Fitting a minibinder to an HNH endonuclease

A lone tryptophan marks one end of a mostly helical site on an HNH endonuclease from Candidatus Saccharibacteria, the target for this 75-residue minibinder. Every complex described here was modeled, and every binding outcome was a prediction from those models, with nothing measured.

The target, possibly one domain of the protein: MMNFKHEDLPYRTLTATDKKCMIPGILECTPDGRLTFDQVVELHESAATAERSWRINEHKSNHHFDECCKEHNKYPNCNYQKAGYHEDKAEWYAYMAELRHKQHDAFMELLRN

The starting binder: MAFSDEEIEKLLAEAEELLSKLSETDDPKKKEAAKTLFEVLQEYLKEAKEKGVELDEVKKDIRQVIRVFKILLEN

Modelled complex:
């Protein structure tokens, strides 16, 4: 779960002990010393938020896709307007997921370099 | 993008001003990231307006882009 509470992370001046407790993956994502620690945290939080939105939109898209398929499986008693509604929603959520995926990748690229 | 909300218009104007400043930088990665983030924001706002997304969610997305643009300008 990407919902770690911020108060559970060290956001103060780092001591040697604090550095031993830091998550190694965060250090690997830090750009070559151009960002402060607070700026790295902000970009990581932005990337995490984008990924959560990306995954939520994927889930909603998949749900509507399944509902569309369920409606078509009622042949010959299908409600094609209901199926079309679900198809449109599935496509919209898939596009929103694509946008959030691009957003996530942009934030991660800033962290790699 | 025209919303019927003054705060959204102010936030978008701020984001555009920051993008203009970032376009003048020497850092091609900052330029490309800023361009991508703003393009994604514009596409999101187009869809959000058409589909009736809540204004508070729209403002959150714009403020996030503004915060990141400020980070890029500080470095």
């Amino acid at each position: 779960m990407m919902n770690f509470k911020h108060e559970d992370l060290p956001y103060r001046t780092l001591t040697a002990t604090d550095k031993k407790c830091m998550i190694p993956g965060i250090l690997e994502c830090t750009p070559d010393g151009r960002l402060t620690f607070d700026q790295v945290v902000e970009l990581h939080e932005s990337a995490a938020t984008a990924e959560r939105s990306w995954r939520i939109n994927e889930h909603k898209s998949n749900h509507h896709f399944d509902e569309c398929c369920k409606e078509h499986n009622k042949y010959p008693n299908c409600n094609y307007q209901k199926a079309g509604y679900h198809e449109d929603k599935a496509e919209w959520y898939a596009y929103m997921a694509e946008l959030r995926h691009k957003q996530h990748d942009a934030f991660m690229e800033l962290l790699r370099n | 993008m025209a919303f019927s909300d003054e705060e959204i218009e102010k936030l978008l104007a701020e984001a555009e001003e920051l993008l203009s400043k970032l376009s003048e930088t020497d850092d091609p990665k900052k330029k490309e990231a800023a361009k991508t983030l703003f393009e994604v924001l514009q596409e999101y706002l187009k869809e959000a307006k058409e589909k009736g997304v809540e204004l508070d969610e729209v403002k959150k997305d714009i403020r996030q882009v503004i915060r990141v643009f400020k980070i890029l300008l500080e470095n």

Each variant was built on the baseline, the best design so far, and compared with it. Substitutions were always in the binder, whose second and third helices faced the target.

Variant 1 was p.Ala33Gln + p.Gln64Gly. Binder Ala33 had rested on target Leu110, while Gln64 hydrogen-bonded to target Gln103 and lay against Phe107. In the model, the pair made the binder far less sticky, and no reliable pose emerged. Glycine removes a side chain and tends to destabilize helices, so it was a plausible culprit, though not tested alone.

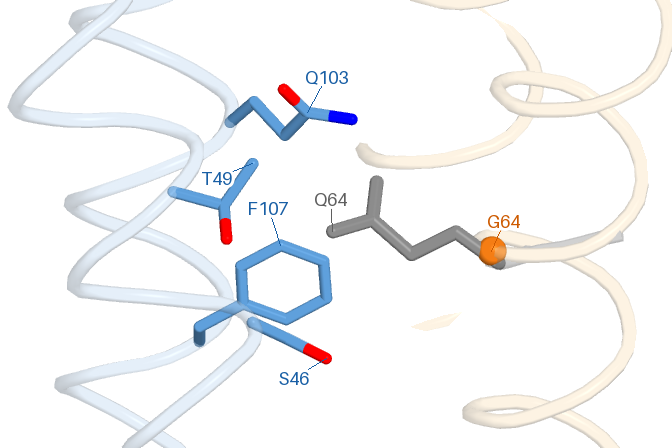
p.Gln64Gly, overlaid on the baseline pose near target Ser46, Thr49, Gln103 and Phe107, with the old side chain gray, the new one orange and target residues blue. Each close-up shows one of several predicted models, with close polar atoms joined by dashes; some don't hold up in repeat predictions, and the text doesn't count them.

Variant 2, p.Ala33Trp + p.Lys51Val, changed the alanine beside target Leu110 and a lysine that leaned on target Trp92. The binder was predicted to bind much less tightly and could not be placed with confidence. Tryptophan may have been too bulky, and beta-branched valine is a mediocre helix former.

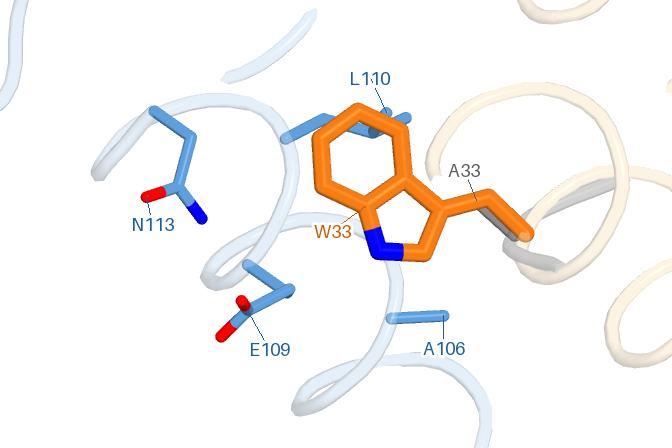
p.Ala33Trp, overlaid on the baseline pose near target Ala106, Glu109, Leu110 and Asn113.

Variant 3 combined p.Lys29His + p.Ile71His. Lys29 had formed a salt bridge with target Glu109 and a hydrogen bond with Asn113; Ile71 had nestled against target Gln39 and Glu42. The substitutions badly compromised predicted affinity. His29 hydrogen-bonded to Glu109 and still touched Asn113, while His71 kept its neighbors and added a backbone hydrogen bond to Gln39. These bonds apparently could not make up for losing a salt bridge and a hydrophobic side chain.

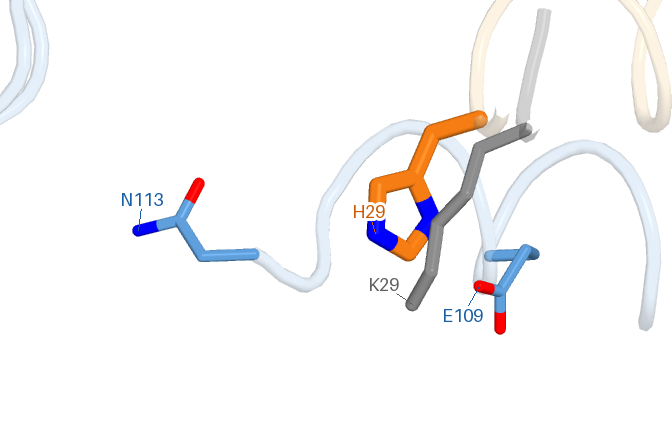
p.Lys29His beside target Glu109 and Asn113.

Variant 4, p.Ala15Ile + p.Lys29Arg, altered a first-helix alanine with no lasting target contact and the lysine paired with target Glu109. Against the baseline, its modeled hold was looser. Ile15 stayed off the interface. Arg29 hydrogen-bonded to the backbone of target Arg112, but lost the salt bridge and sat near target Arg34, where like charges may have repelled.

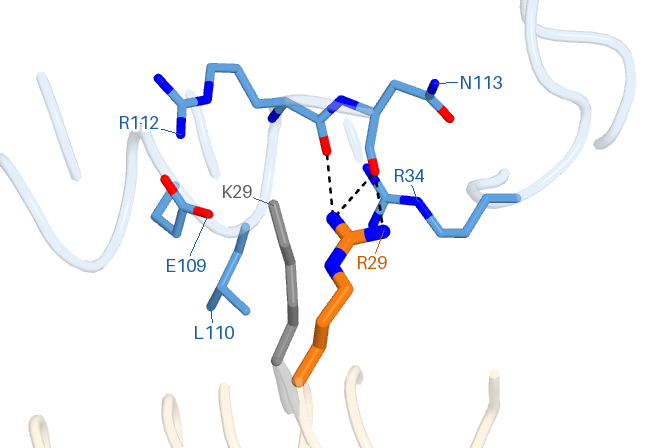
p.Lys29Arg among target Arg34, Glu109, Arg112 and Asn113.

Variant 5 was p.Glu47Tyr + p.Val68Tyr. Glu47 had lain against target Tyr95 and Met96, and Val68 against target Leu43 and Phe107. The prediction placed it far below the baseline, without a dependable pose. A large ring may not have fitted valine's hydrophobic niche, although Tyr47 could also have been responsible.

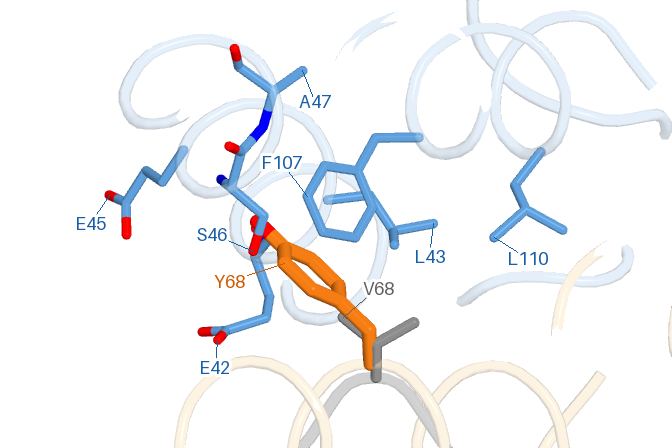
p.Val68Tyr, overlaid on the baseline pose near target Glu42, Leu43, Ser46 and Phe107.

Variant 6, p.Val40Leu + p.Lys51Ala, replaced the valine against target Leu99 and the lysine against target Trp92. The pair made the modeled binder far stickier. Leu40 reached target Lys102 and Gln103, and Ala51 still met Trp92. Elsewhere, binder Glu43 gained packing against target Tyr95, while Lys29 lost its hydrogen bond to Asn113. Leucine's longer reach probably helped, and both new residues suit helices, but the credit could not be divided. This became the baseline.

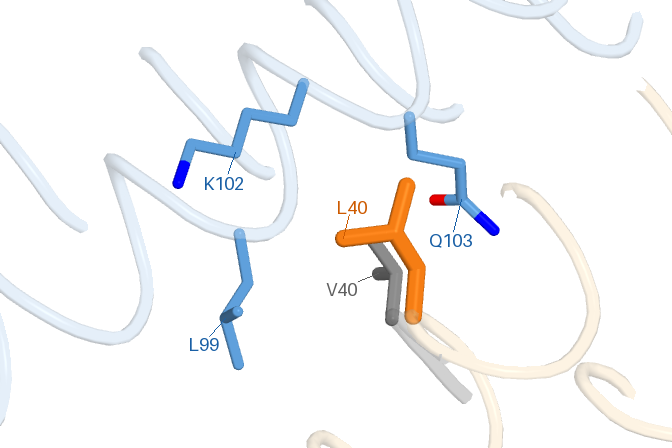
p.Val40Leu beside target Leu99, Lys102 and Gln103.

Variant 7 was p.Glu17Ser + p.Ala33Gln. Glu17 had no stable target contact, and Ala33 now only grazed target Leu110. The binder was predicted to bind about as tightly, so the baseline stayed. Ser17 remained out of contact, and Gln33 settled against Leu110. Glutamine's acceptance here pointed toward Gly64 as the problem in variant 1, albeit on a different baseline.

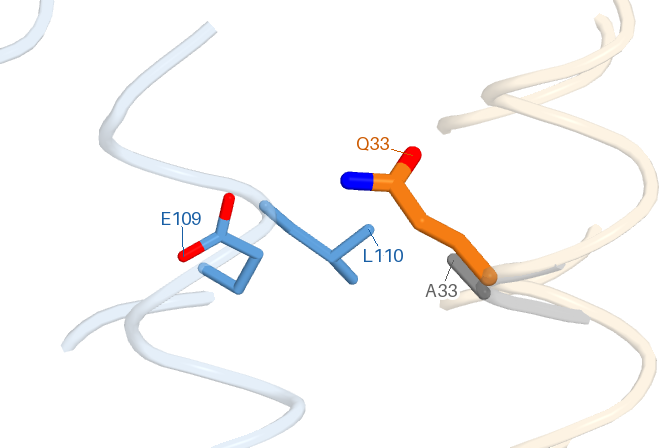
p.Ala33Gln beside target Glu109 and Leu110.

Variant 8, p.Leu40Phe + p.Leu72Ile, exchanged the leucine against target Lys102 and Gln103 and the one against target Leu110. The changes reduced predicted affinity. Phe40 lay on Leu99, Arg100 and Gln103 instead, Ile72 still met Leu110, and binder Glu43 lost its packing on Tyr95. The rigid ring may have disturbed the local fit, or isoleucine may have suited the helix less well.

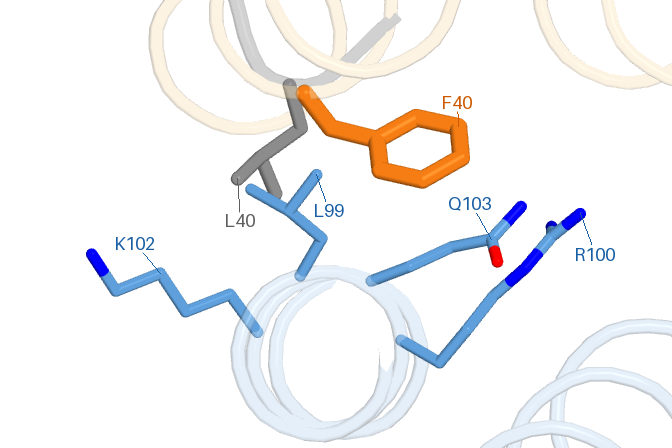
p.Leu40Phe among target Leu99, Arg100, Lys102 and Gln103.

Variant 9, p.Ala33Trp + p.Leu40Met, revisited the alanine skimming target Leu110 and the leucine on target Lys102 and Gln103. Its computed hold was much looser than the baseline's, with no convincing pose. Both variants carrying Trp33 had now ended this way, which suggested too much bulk there without clearing methionine.

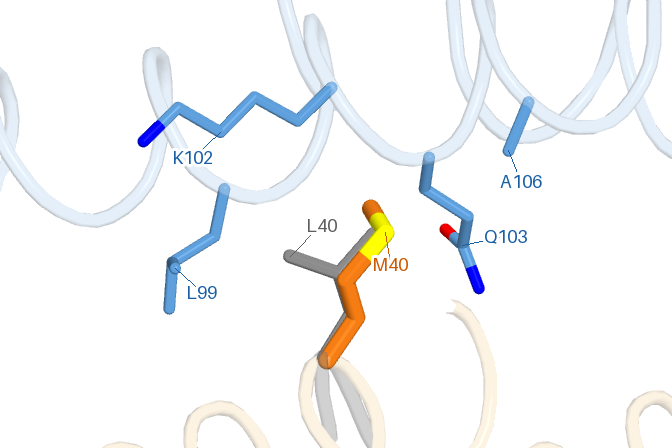
p.Leu40Met, overlaid on the baseline pose near target Leu99, Lys102, Gln103 and Ala106.

Variant 10 was p.Glu43Tyr + p.Ile71Lys. Glu43 had hydrogen-bonded to target Tyr95 and pressed against it and Leu99; Ile71 had covered target Gln39, Glu42 and Leu43. It fell far below the baseline in predicted binding, and its placement was uncertain. Lysine might have been expected to suit Glu42, but a charge beside Leu43 could have been costly, as could crowding from Tyr43.

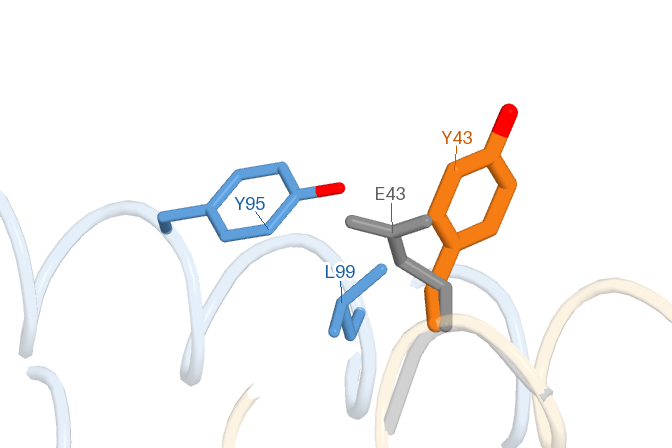
p.Glu43Tyr, overlaid on the baseline pose near target Tyr95 and Leu99.

Variant 11, p.Lys60Ala + p.Gln64Gly, removed a lysine with no persistent target contact and the glutamine that met target Ser46, Gln103 and Phe107. These left the modeled binder much less sticky. Ala60 just brushed target Thr49, and Gly64 scarcely reached Ser46 and Phe107. The binder shifted, picking up target Ile26 and Cys29 while its Leu37, Val68 and Ile71 lost contact with Ala106, Leu43 and Glu42, respectively. Glycine again seemed the likelier cause.

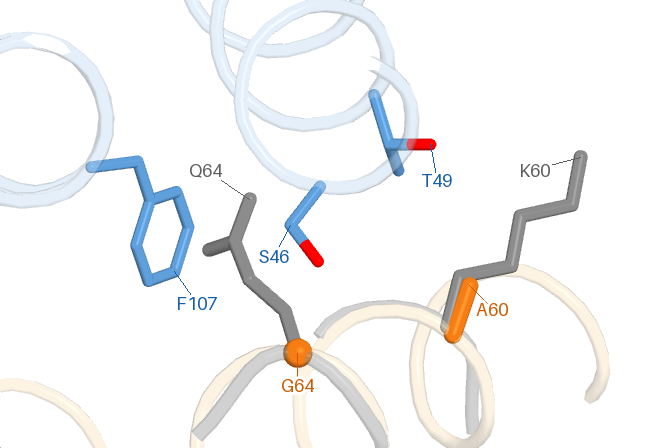
p.Lys60Ala + p.Gln64Gly near target Ser46, Thr49 and Phe107, with the old binder overlaid on the new pose.

Variant 12 was p.Lys29Phe + p.Glu43Asp. In this baseline, Lys29 only skimmed target Glu109 and Asn113, while Glu43 held Tyr95 and Leu99. The binder was predicted to bind far less tightly and found no trustworthy pose. Phenylalanine may have been ill suited to such polar surroundings, and aspartate has less reach and helix propensity than glutamate.

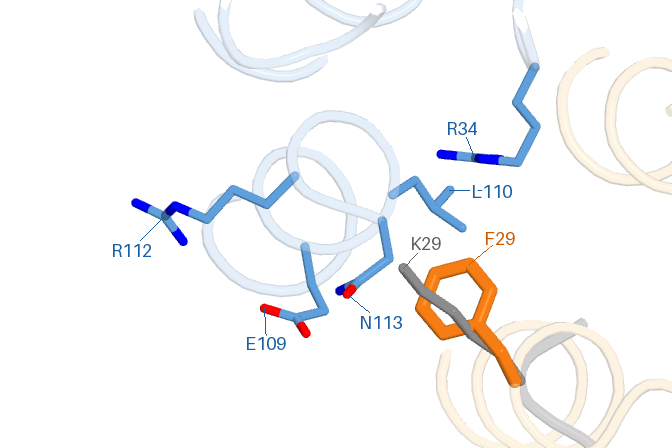
p.Lys29Phe among target Arg34, Glu109, Arg112 and Asn113.

Variant 13, p.Arg67Glu + p.Asn75Asp, changed the arginine salt-bridged to target Glu42 and the terminal asparagine hydrogen-bonded to target Gln39. The pair sharply cut predicted affinity. Glu67 made no lasting contact, Asp75 only grazed target Thr36, and binder Gln64 lost its hydrogen bond to Gln103. Adding negative charge near Glu42 probably turned attraction into repulsion.

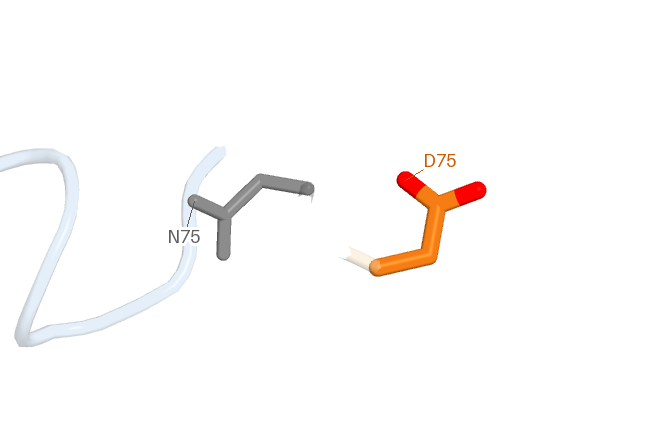
p.Asn75Asp, with the old binder overlaid on the new pose and no target residue near enough to draw.

Variant 14 was p.Ala33Leu + p.Glu74Asp. Ala33 had lightly touched target Leu110, and Glu74 had hydrogen-bonded to target Gln39. Its predicted hold was looser than the baseline's. Leu33 lay against Glu109 and Leu110, but the shorter Asp74 hardly reached Gln39. The lost bond may have outweighed the extra packing.

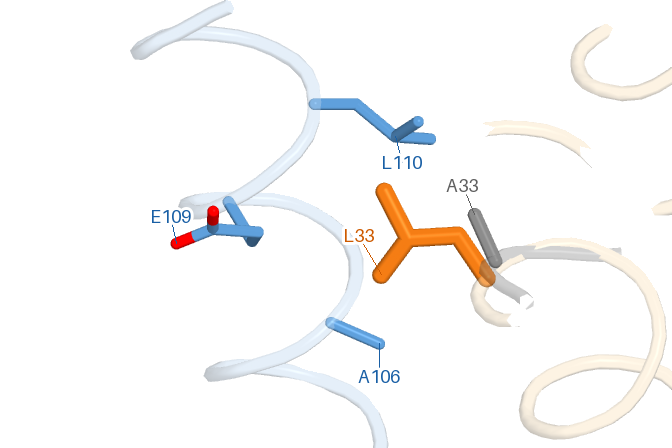
p.Ala33Leu beside target Ala106, Glu109 and Leu110.

Variant 15, p.Leu37Tyr + p.Tyr44Gln, replaced the leucine on target Ala106 and Phe107 and the tyrosine on target Met96 and Arg100. Modeling put it far below the baseline and gave no credible pose. Tyr37 may have crowded a snug hydrophobic spot, while Gln44 gave up a broad aromatic surface.

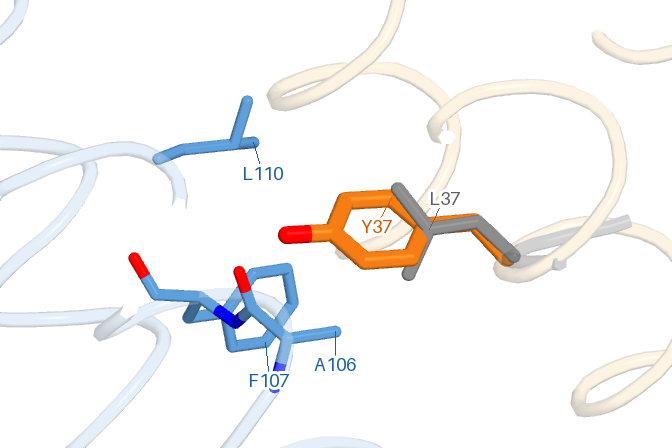
p.Leu37Tyr beside target Ala106, Phe107 and Leu110.

Variant 16 was p.Leu19Tyr + p.Ile71Leu. Leu19, in the first helix, had no regular target contact; Ile71 had sat on target Gln39, Glu42 and Leu43. Together they made the modeled binder stickier. Tyr19 stayed off the target, while Leu71 kept those neighbors and added a backbone hydrogen bond to Gln39. The pose shifted: binder Lys29 bonded to Glu109's backbone, Leu37 reached Gln103 and Leu40 reached Leu99. In exchange, Glu43 lost its Tyr95 hydrogen bond and Leu99 contact, and Tyr44 left Arg100. Leucine may have seated the helix better, though Tyr19 could have acted through the fold. Both substitutions were kept.

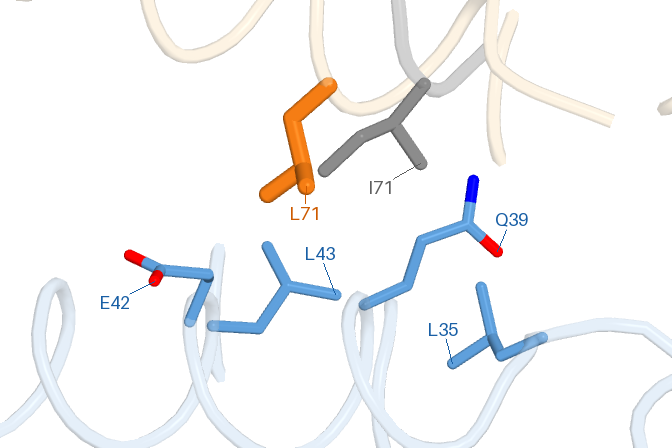
p.Ile71Leu among target Leu35, Gln39, Glu42 and Leu43.

The best design therefore carried p.Leu19Tyr + p.Val40Leu + p.Lys51Ala + p.Ile71Leu. It had a confidently modeled interface and was predicted to bind far better than the starting binder.

Its sequence: MAFSDEEIEKLLAEAEELYSKLSETDDPKKKEAAKTLFELLQEYLKEAKEAGVELDEVKKDIRQVIRVFKLLLEN

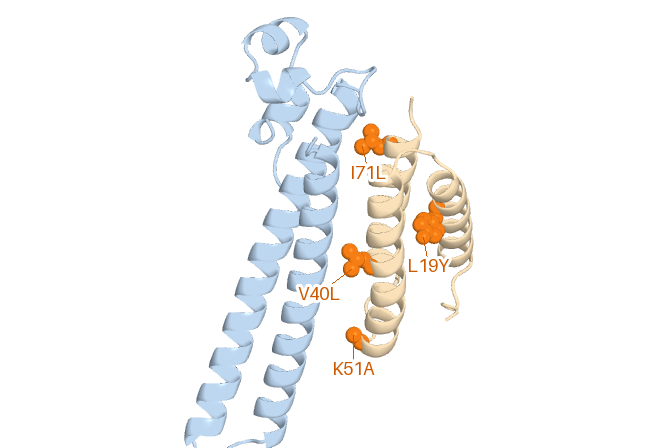
The final complex, with the target pale blue, the binder pale orange and side chains that differ from the start as orange spheres.

For this target, the predictions favored medium-sized aliphatic side chains at the center: binder Leu37 and Val68 on target Phe107, Leu40 across Leu99, Lys102 and Gln103, Leu71 beside Leu43, and Leu72 on Leu110. Toward target Tyr95 and Met96, they favored keeping Glu43, Tyr44 and Glu47, with alanine at 51 sufficient for Trp92. Complementary charges framed this surface, with binder Lys29, Asp61 and Arg67 meeting target Glu109, Arg100 and Glu42, respectively, while Glu74 hydrogen-bonded to Gln39.

Since substitutions always came in pairs, the cautions were inferences. Position 33 accepted alanine or glutamine, but the predictions disfavored variants with tryptophan there, rings at 37, 40 or 68, glycine at 64, histidine or lysine at 71, an acid at 67, or shorter acids at 43 and 74.